Mutating a nanobody against a MaoC/PaaZ domain protein

The target was a MaoC/PaaZ C-terminal domain-containing protein from Emcibacter sp., possibly a single domain of it: MNSIRFDDIDKLNSLVSDEYGPWGKQRLISQEGISAFGQLTEDMQWIHVDAKRAKTDSPLGTTIAHGFFVLSFITALCRSDGYNIVGHSSALNYGIEHLRFIKPVLAGSHIHCRTRIDKVTEKKGGTMIDLGVAVHIVGDDDPCLVLSWKLFYRS

The starting design was a nanobody (VHH): QVQLQESGGGLVQPGGSLRLSCAASGFPLSDYLIGWFRQAPGKEREFVAASIKSKPIRNYADSVKGRFTISTDNAKNTVYLQMNSLNSGDTAVYYCAAVDLREFIFGGGALKFYWGQGTQVTVSS

Structure prediction before any mutation:
């Protein structure tokens, strides 16, 4: 794992790519997890939490995860592509752009993600990195969720 | 307007095969979740198989796994259900159904199903 200083703009720019890096860790999306998220966020729609009804009434024959539940895993799923950013005082979860929910994630699926650096922007007080994130159901070549994750590394 | 028409049902011997077709009109197939359901006499309608877009998420009921295969032909706007190794428990009316993928994803699960008329499959010696 290569350590790269947050303010070494030339090195960070050398990592900018339109190709995604390797897969991160896999995560099971269980019915128990979906139902707990539904309870917590007060989204108890039958398509997420009612497994019996889903077997007869869902077009997919099972329950599906909330889109935001899948999104909530990006900090756990995403991993650096052979590098790690150092030297900063803090890293800010600055924002998300271009978020698209593309496919439903069935209960019982495993998900993982891959990332790329889309853009590096030098700012007063730090460095903004736009991280392209693609979340996939394991075994599916097409993503179920895509976004641009803006991370601000403060000096 | 969304319309679905099933075909390919019929009488078949145990161990035989059939291929069902679901022809879609009034919408591009890639915008919809398409599923197969079946209903035997005196039983509730049950899920059989589902597909999404041109590169489908494939999900199958446990009772048909390994015997049934769902596939799509986007050029013909048609979804197929290949049924192999049929047994008497597969006797039912088979329906295809469609749900708008964008409404499913964006609407938080507000589902409007479009159903075909059904096609009878009978497995009998």
């Amino acid at each position: 794992m290569n350590s790269i200083r947050f303010d070494d703009i030339d090195k960070l720019n050398s990592l900018v790519s339109d190709e995604y890096g390797p897969w991160g860790k896999q995560r099971l999306i269980s019915q128990e997890g979906i139902s707990a998220f539904g309870q917590l966020t007060e989204d108890m729609q039958w398509i997420h939490v009612d497994a019996k009804r889903a077997k007869t009434d869902s077009p997919l024959g099972t329950t599906i995860a909330h889109g935001f539940f899948v999104l909530s895993f990006i900090t756990a799923l995403c991993r650096s592509d052979g590098y790690n950013i150092v030297g900063h005082s803090s890293a800010l979860n600055y924002g998300i752009e271009h978020l698209r929910f593309i496919k439903p994630v069935l209960a019982g699926s495993h998900i993982h993600c891959r990332t790329r650096i889309d853009k590096v922007t030098e700012k007063k007080g730090g460095t903004m990195i736009d991280l392209g994130v693609a979340v996939h159901i394991v075994g599916d070549d097409d993503p179920c969720l895509v976004l641009s994750w803006k991370l601000f590394y403060r000096s | 307007q969304v319309q679905l028409q099933e075909s390919g049902g019929g009488l078949v011997q145990p161990g035989g095969s059939l291929r069902l077709s679901c022809a879609a009109s009034g919408f591009p197939l890639s915008d919809y979740l398409i599923g197969w359901f079946r209903q035997a006499p005196g039983k509730e309608r049950e899920f059989v198989a589902a597909s999404i877009k041109s590169k489908p998420i494939r999900n199958y009921a446990d009772s048909v796994k390994g015997r049934f295969t769902i596939s799509t032909d986007n050029a013909k706007n048609t979804v197929y259900l290949q049924m192999n190794s049929l047994n008497s428990g597969d006797t039912a009316v088979y329906y295809c159904a469609a749900v708008d993928l964008r409404e499913f994803i964006f609407g938080g699960g507000a589902l409007k199903f479009y159903w075909g008329q059904g096609t009878q499959v009978t497995v009998s010696s």

All structures and binding outcomes here came from computation, and none was measured. Residues are numbered sequentially along each chain, not by an antibody scheme.

The nanobody sat around the target loop carrying P59 and L60. Binder L33, F37, V99 and F113 lay against the proline, and binder L33, F47, A50, I52 and F104 against the leucine, whose backbone formed a hydrogen bond with binder N59. CDR3 also reached target Q45, W46 and I47, while CDR2 met target K103, P104 and L106.

Round 1 tried L33→V + K55→V, which was predicted to be harmful. In CDR1, L33 had rested on target P59 and L60, and in CDR2, K55 had grazed target K103 and D142. The mutant could not be placed reliably on the target, so there were no new contacts to explain the result.

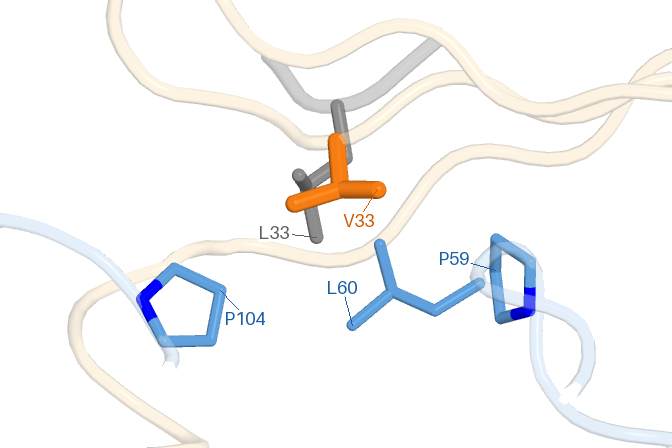
Binder L33→V beside target P59, L60 and P104, with the old side chain in gray, the new one in orange and target residues in blue. Throughout, dashed lines are the polar contacts of just the one model drawn; the text goes by what most predictions agree on, which may be fewer bonds.

In round 2, L33→M + I105→E was predicted to be very harmful. Again no trustworthy binding arrangement emerged. Methionine lengthened the side chain that had faced target P59 and L60, and glutamate put a charge where I105 had skimmed target F101, I102 and K103. Either could have been responsible, and the starting design was kept.

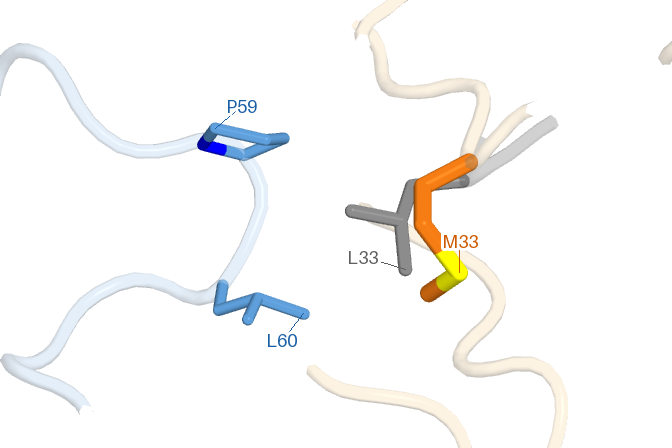
Binder L33→M beside target P59 and L60.

Round 3 combined D100→S + I105→L + F106→N in CDR3 and was predicted to be helpful. Where isoleucine had only brushed the target, L105 lay along F101, I102, K103 and P104. Binder positions 100 and 106 had no lasting contact before or after. In the framework, F37 gained target T56 and S58, and R45 formed a hydrogen bond to the backbone of target T56, although binder L33, F104 and L111 each lost some packing. Leucine branches farther from the backbone than isoleucine and may have fitted this stretch better, but its effect was not isolated. This became the best design so far.

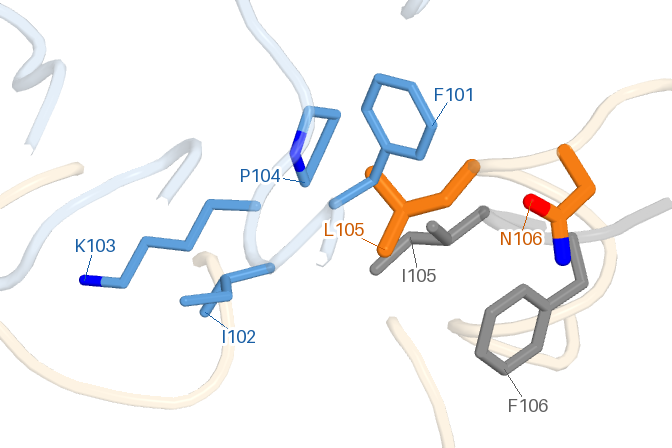
Binder I105→L and F106→N with target F101, I102, K103 and P104.

L105→N + F113→P, in round 4, was predicted to be harmful and was dropped. N105 traded the leucine's broad packing for a hydrogen bond to the backbone of target F101. Binder F113 had by then been resting on target W46 and P59, whereas proline hardly reached target D57. The polar contact probably could not repay the nonpolar surface lost.

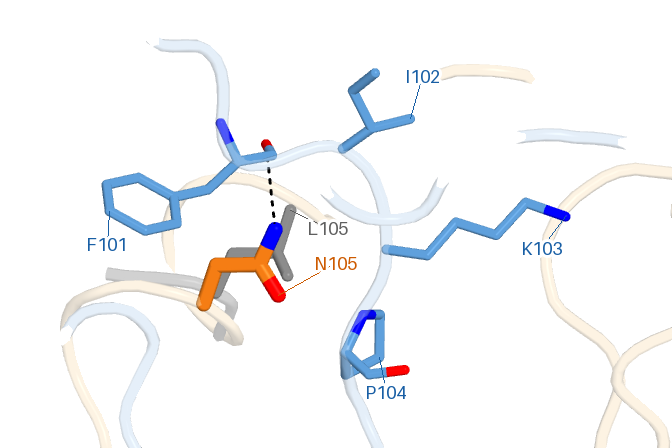
Binder L105→N against target F101 through P104.

For round 5, V99→Y + L101→I + L105→M, the prediction was strongly harmful. Y99 still touched target P59, I101 stayed at the fringe near target I102, and M105 lost I102 while keeping the rest of its patch. The backbone hydrogen bond from binder G107 to target Q45 also disappeared. A bulky ring at 99 may have displaced CDR3, though these modest contact changes did not fully explain so large a setback.

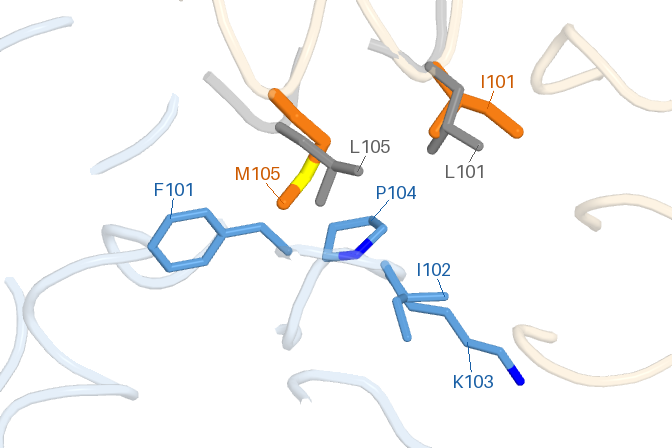
Binder L105→M and L101→I near target F101 through P104.

Round 6 made A50→M + I57→V in CDR2, a pair predicted to be very harmful. M50 met target L60 just as alanine had, so the extra bulk gained no new partner and may have crowded the site. The shorter V57 lost the hold that I57 then had on target I137 and D140. Neither mutation was kept.

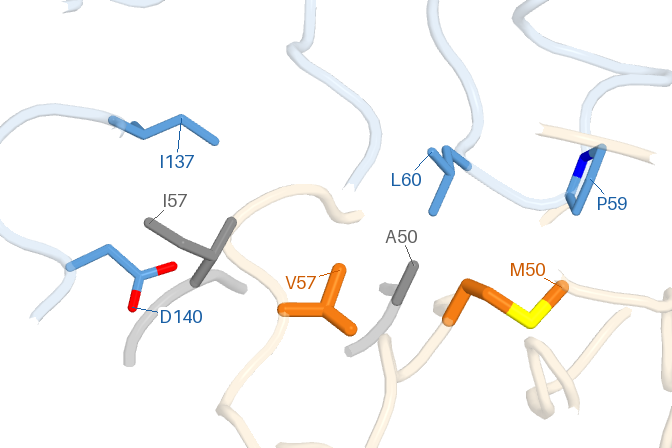
Binder A50→M and I57→V with target P59, L60, I137 and D140.

In round 7, A50→T + I57→K + L101→R was predicted to be harmful. T50 stayed on target L60 and hydrogen-bonded to the backbone of P59, R101 bonded to the backbone of target I102, and binder K55 picked up target H110 and V138. However, K57 left target I137 and D140, and binder N59 lost its bond to the L60 backbone. The new hydrogen bonds apparently did not make up for the interactions lost.

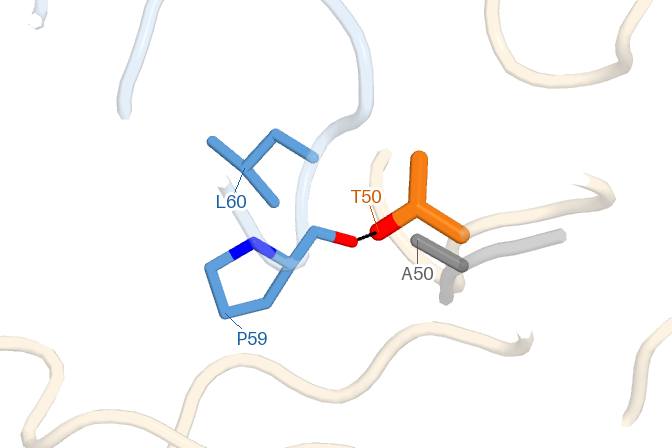
Binder A50→T next to target P59 and L60.

Round 8 brought V99→R + F104→M + G107→D, with a harmful predicted effect. R99 nearly lost target P59, and D107 no longer made the glycine's backbone hydrogen bond to target Q45. M104 kept target I47, L60 and I64 and added P59, while binder K55 gained a salt bridge to target D142. The new charges at 99 and 107 seemed the likelier cost, since contact weakened there. The round 3 design remained the best so far.

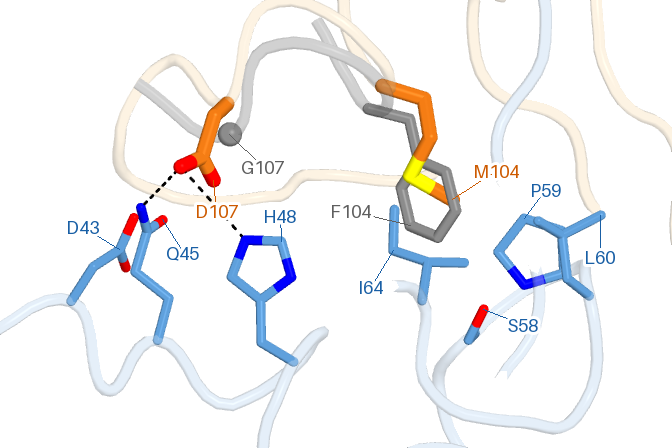
Binder F104→M and G107→D among target residues including Q45, P59, L60 and I64.

The round 9 pair, L33→V + P56→I, was predicted to be harmless, leaving the design about level. L33 had been touching target L60, and the shorter valine met both P59 and L60. In CDR2, I56 gave up the proline's contact with target D140. A gain and a loss may have cancelled, and the pair was not carried forward.

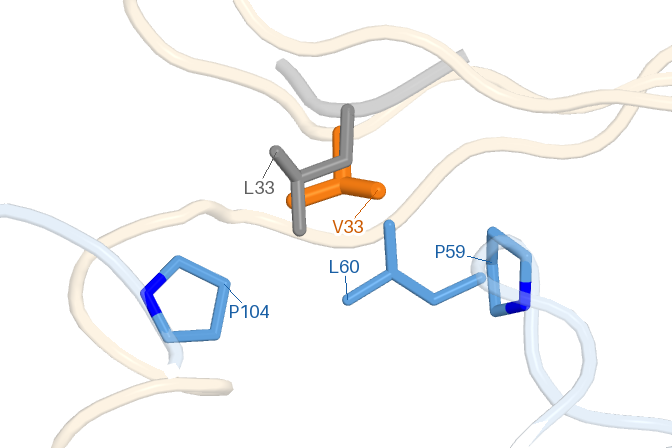
Binder L33→V with target P59, L60 and P104.

Round 10 tested F104→L + F113→V, which was predicted to be helpful. L104 held target I47 and I64 and exchanged L60 for P104, while V113 kept target W46 and P59. Elsewhere, binder L33 reached target P104, A97 reached target P59, and framework W115 reached target D57, though a backbone hydrogen bond between binder F47 and target K55 was lost. Replacing the rings with smaller hydrophobic side chains may have let their neighbors settle closer. Both mutations entered the best design so far.

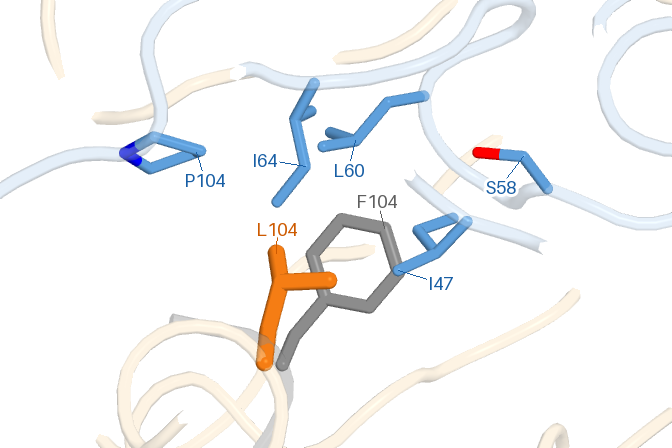
Binder F104→L among target I47, S58, L60, I64 and P104.

L33→V + V99→L followed in round 11 and was predicted to be helpful. Position 33 shifted from target L60 and P104 to P59 and L60, and L99 remained on target P59. Binder K55 formed a salt bridge with target D142 and L111 gained target Q45, while I52 lost target L106 and I57 lost target D140. Shortening one side chain and lengthening another may have made a better seat for the proline. Since V33 had also appeared in harmful and neutral combinations, it could not be credited alone. The pair was carried forward.

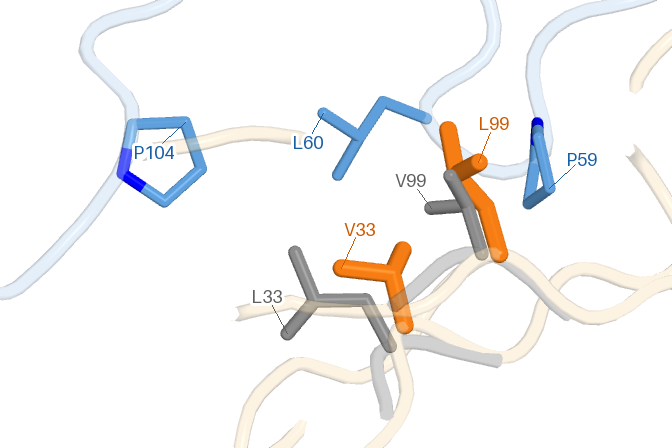
Binder L33→V and V99→L around target P59, L60 and P104.

In round 12, K55→R + L104→H + G108→T was predicted to be severely harmful. R55 leaned on target D140 in place of the salt bridge to D142. H104 kept only target I64, losing I47 and P104, which suggested that a polar ring suited this nonpolar patch poorly. T108 lost the glycine's light touch on target Q45, and binder G109 and L111 let go of Q45 too, perhaps because the loop needed glycine's flexibility.

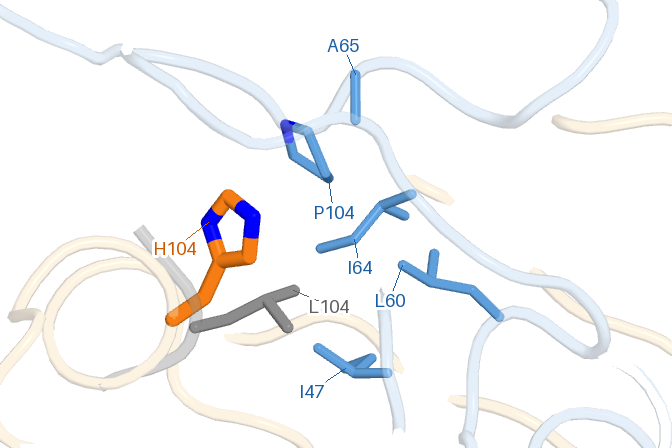
Binder L104→H with target I47, L60, I64, A65 and P104.

Round 13, I57→L + R58→T, came out as harmless in the prediction, with no real change. Both CDR2 positions were peripheral: residue 57 stayed loosely near target L60 and L106, and residue 58 lost only a faint contact with target G139. Binder L104 gained target L60, while the salt bridge to target D142 and the contact of binder A97 with target P59 lapsed. That bridge therefore seemed dispensable here. The round 11 design was retained.

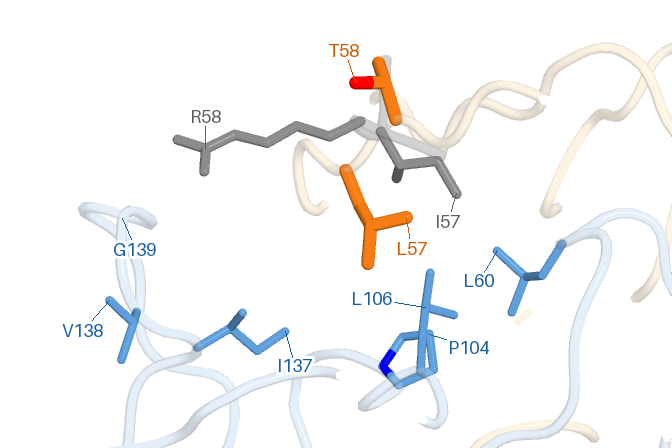
Binder I57→L and R58→T near target residues including L60, P104, L106 and G139.

Round 14 introduced N59→S + L105→Y + L111→Y and was predicted to be harmful. S59 lost the hydrogen bond to the backbone of target L60 and most of its contact with L106, probably because serine was too short. Y105 lost target I102, whereas Y111 kept the leucine's contacts with target Q45, W46 and I47. The contacts thus pointed to positions 59 and 105 without separating them.

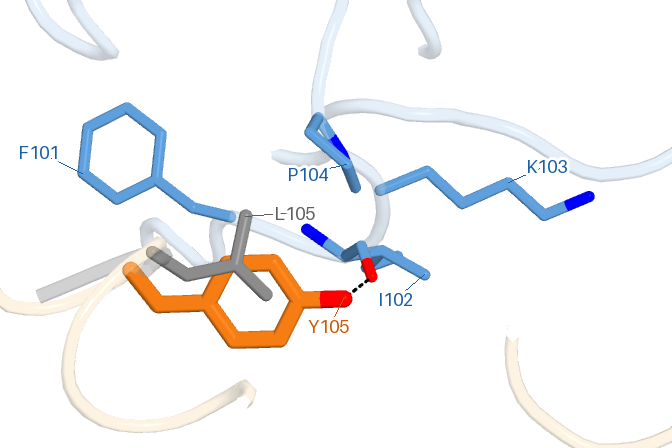
Binder L105→Y along target F101 through P104.

In round 15, V33→I + L99→F + L111→V was predicted to be very harmful. I33 kept target P59 and L60. F99 spread from target P59 onto W46 and I47, while the shorter V111 largely withdrew from target Q45, W46 and I47. Binder A97 and W115 also lost target P59 and D57, respectively. The ring at 99 may have propped the interface open, consistent with round 5, although neither aromatic was tested alone.

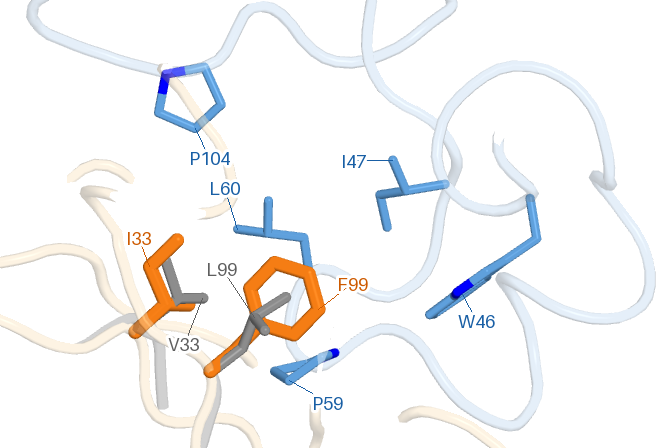
Binder L99→F and V33→I with target W46, I47, P59, L60 and P104.

The best design overall came from round 11 and carried L33→V + V99→L + D100→S + F104→L + I105→L + F106→N + F113→V. It was predicted to be far better than the start, and its interface was modelled with confidence.

Its sequence was: QVQLQESGGGLVQPGGSLRLSCAASGFPLSDYVIGWFRQAPGKEREFVAASIKSKPIRNYADSVKGRFTISTDNAKNTVYLQMNSLNSGDTAVYYCAALSLRELLNGGGALKVYWGQGTQVTVSS

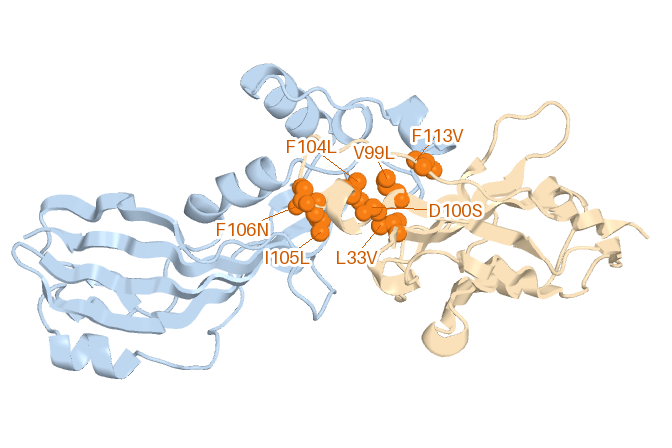
The whole final complex, with the target in pale blue, the binder in pale orange and side chains that differ from the start as orange spheres.

Against this target, the predictions favored a close hydrophobic fit around P59 and L60. The binder supplied it through aliphatic V33, A50, I52, A97, L99 and V113, backed by framework F37 and F47. Leucines suited the flanking patches, with binder L104 on target I47, I64 and P104, L105 along target F101 through P104, and L111 on target Q45 through I47. Polar contacts completed the site: binder N59 to the backbone of target L60, the binder G109 backbone to target Q45, binder R45 to target T56 and D57, and, seemingly less needed, binder K55 to target D142.

Because mutations always came in groups, the lessons for single positions remain inferences. The predictions disfavored combinations that put a ring or a charge at binder 99, enlarged A50, placed histidine at 104 or proline at 113, replaced L105, shortened N59 or L111, or removed glycine at 107 or 108. Overall, they favored moderately sized nonpolar side chains that preserved the existing hydrogen bonds to the target backbone over added bulk or new polar contacts.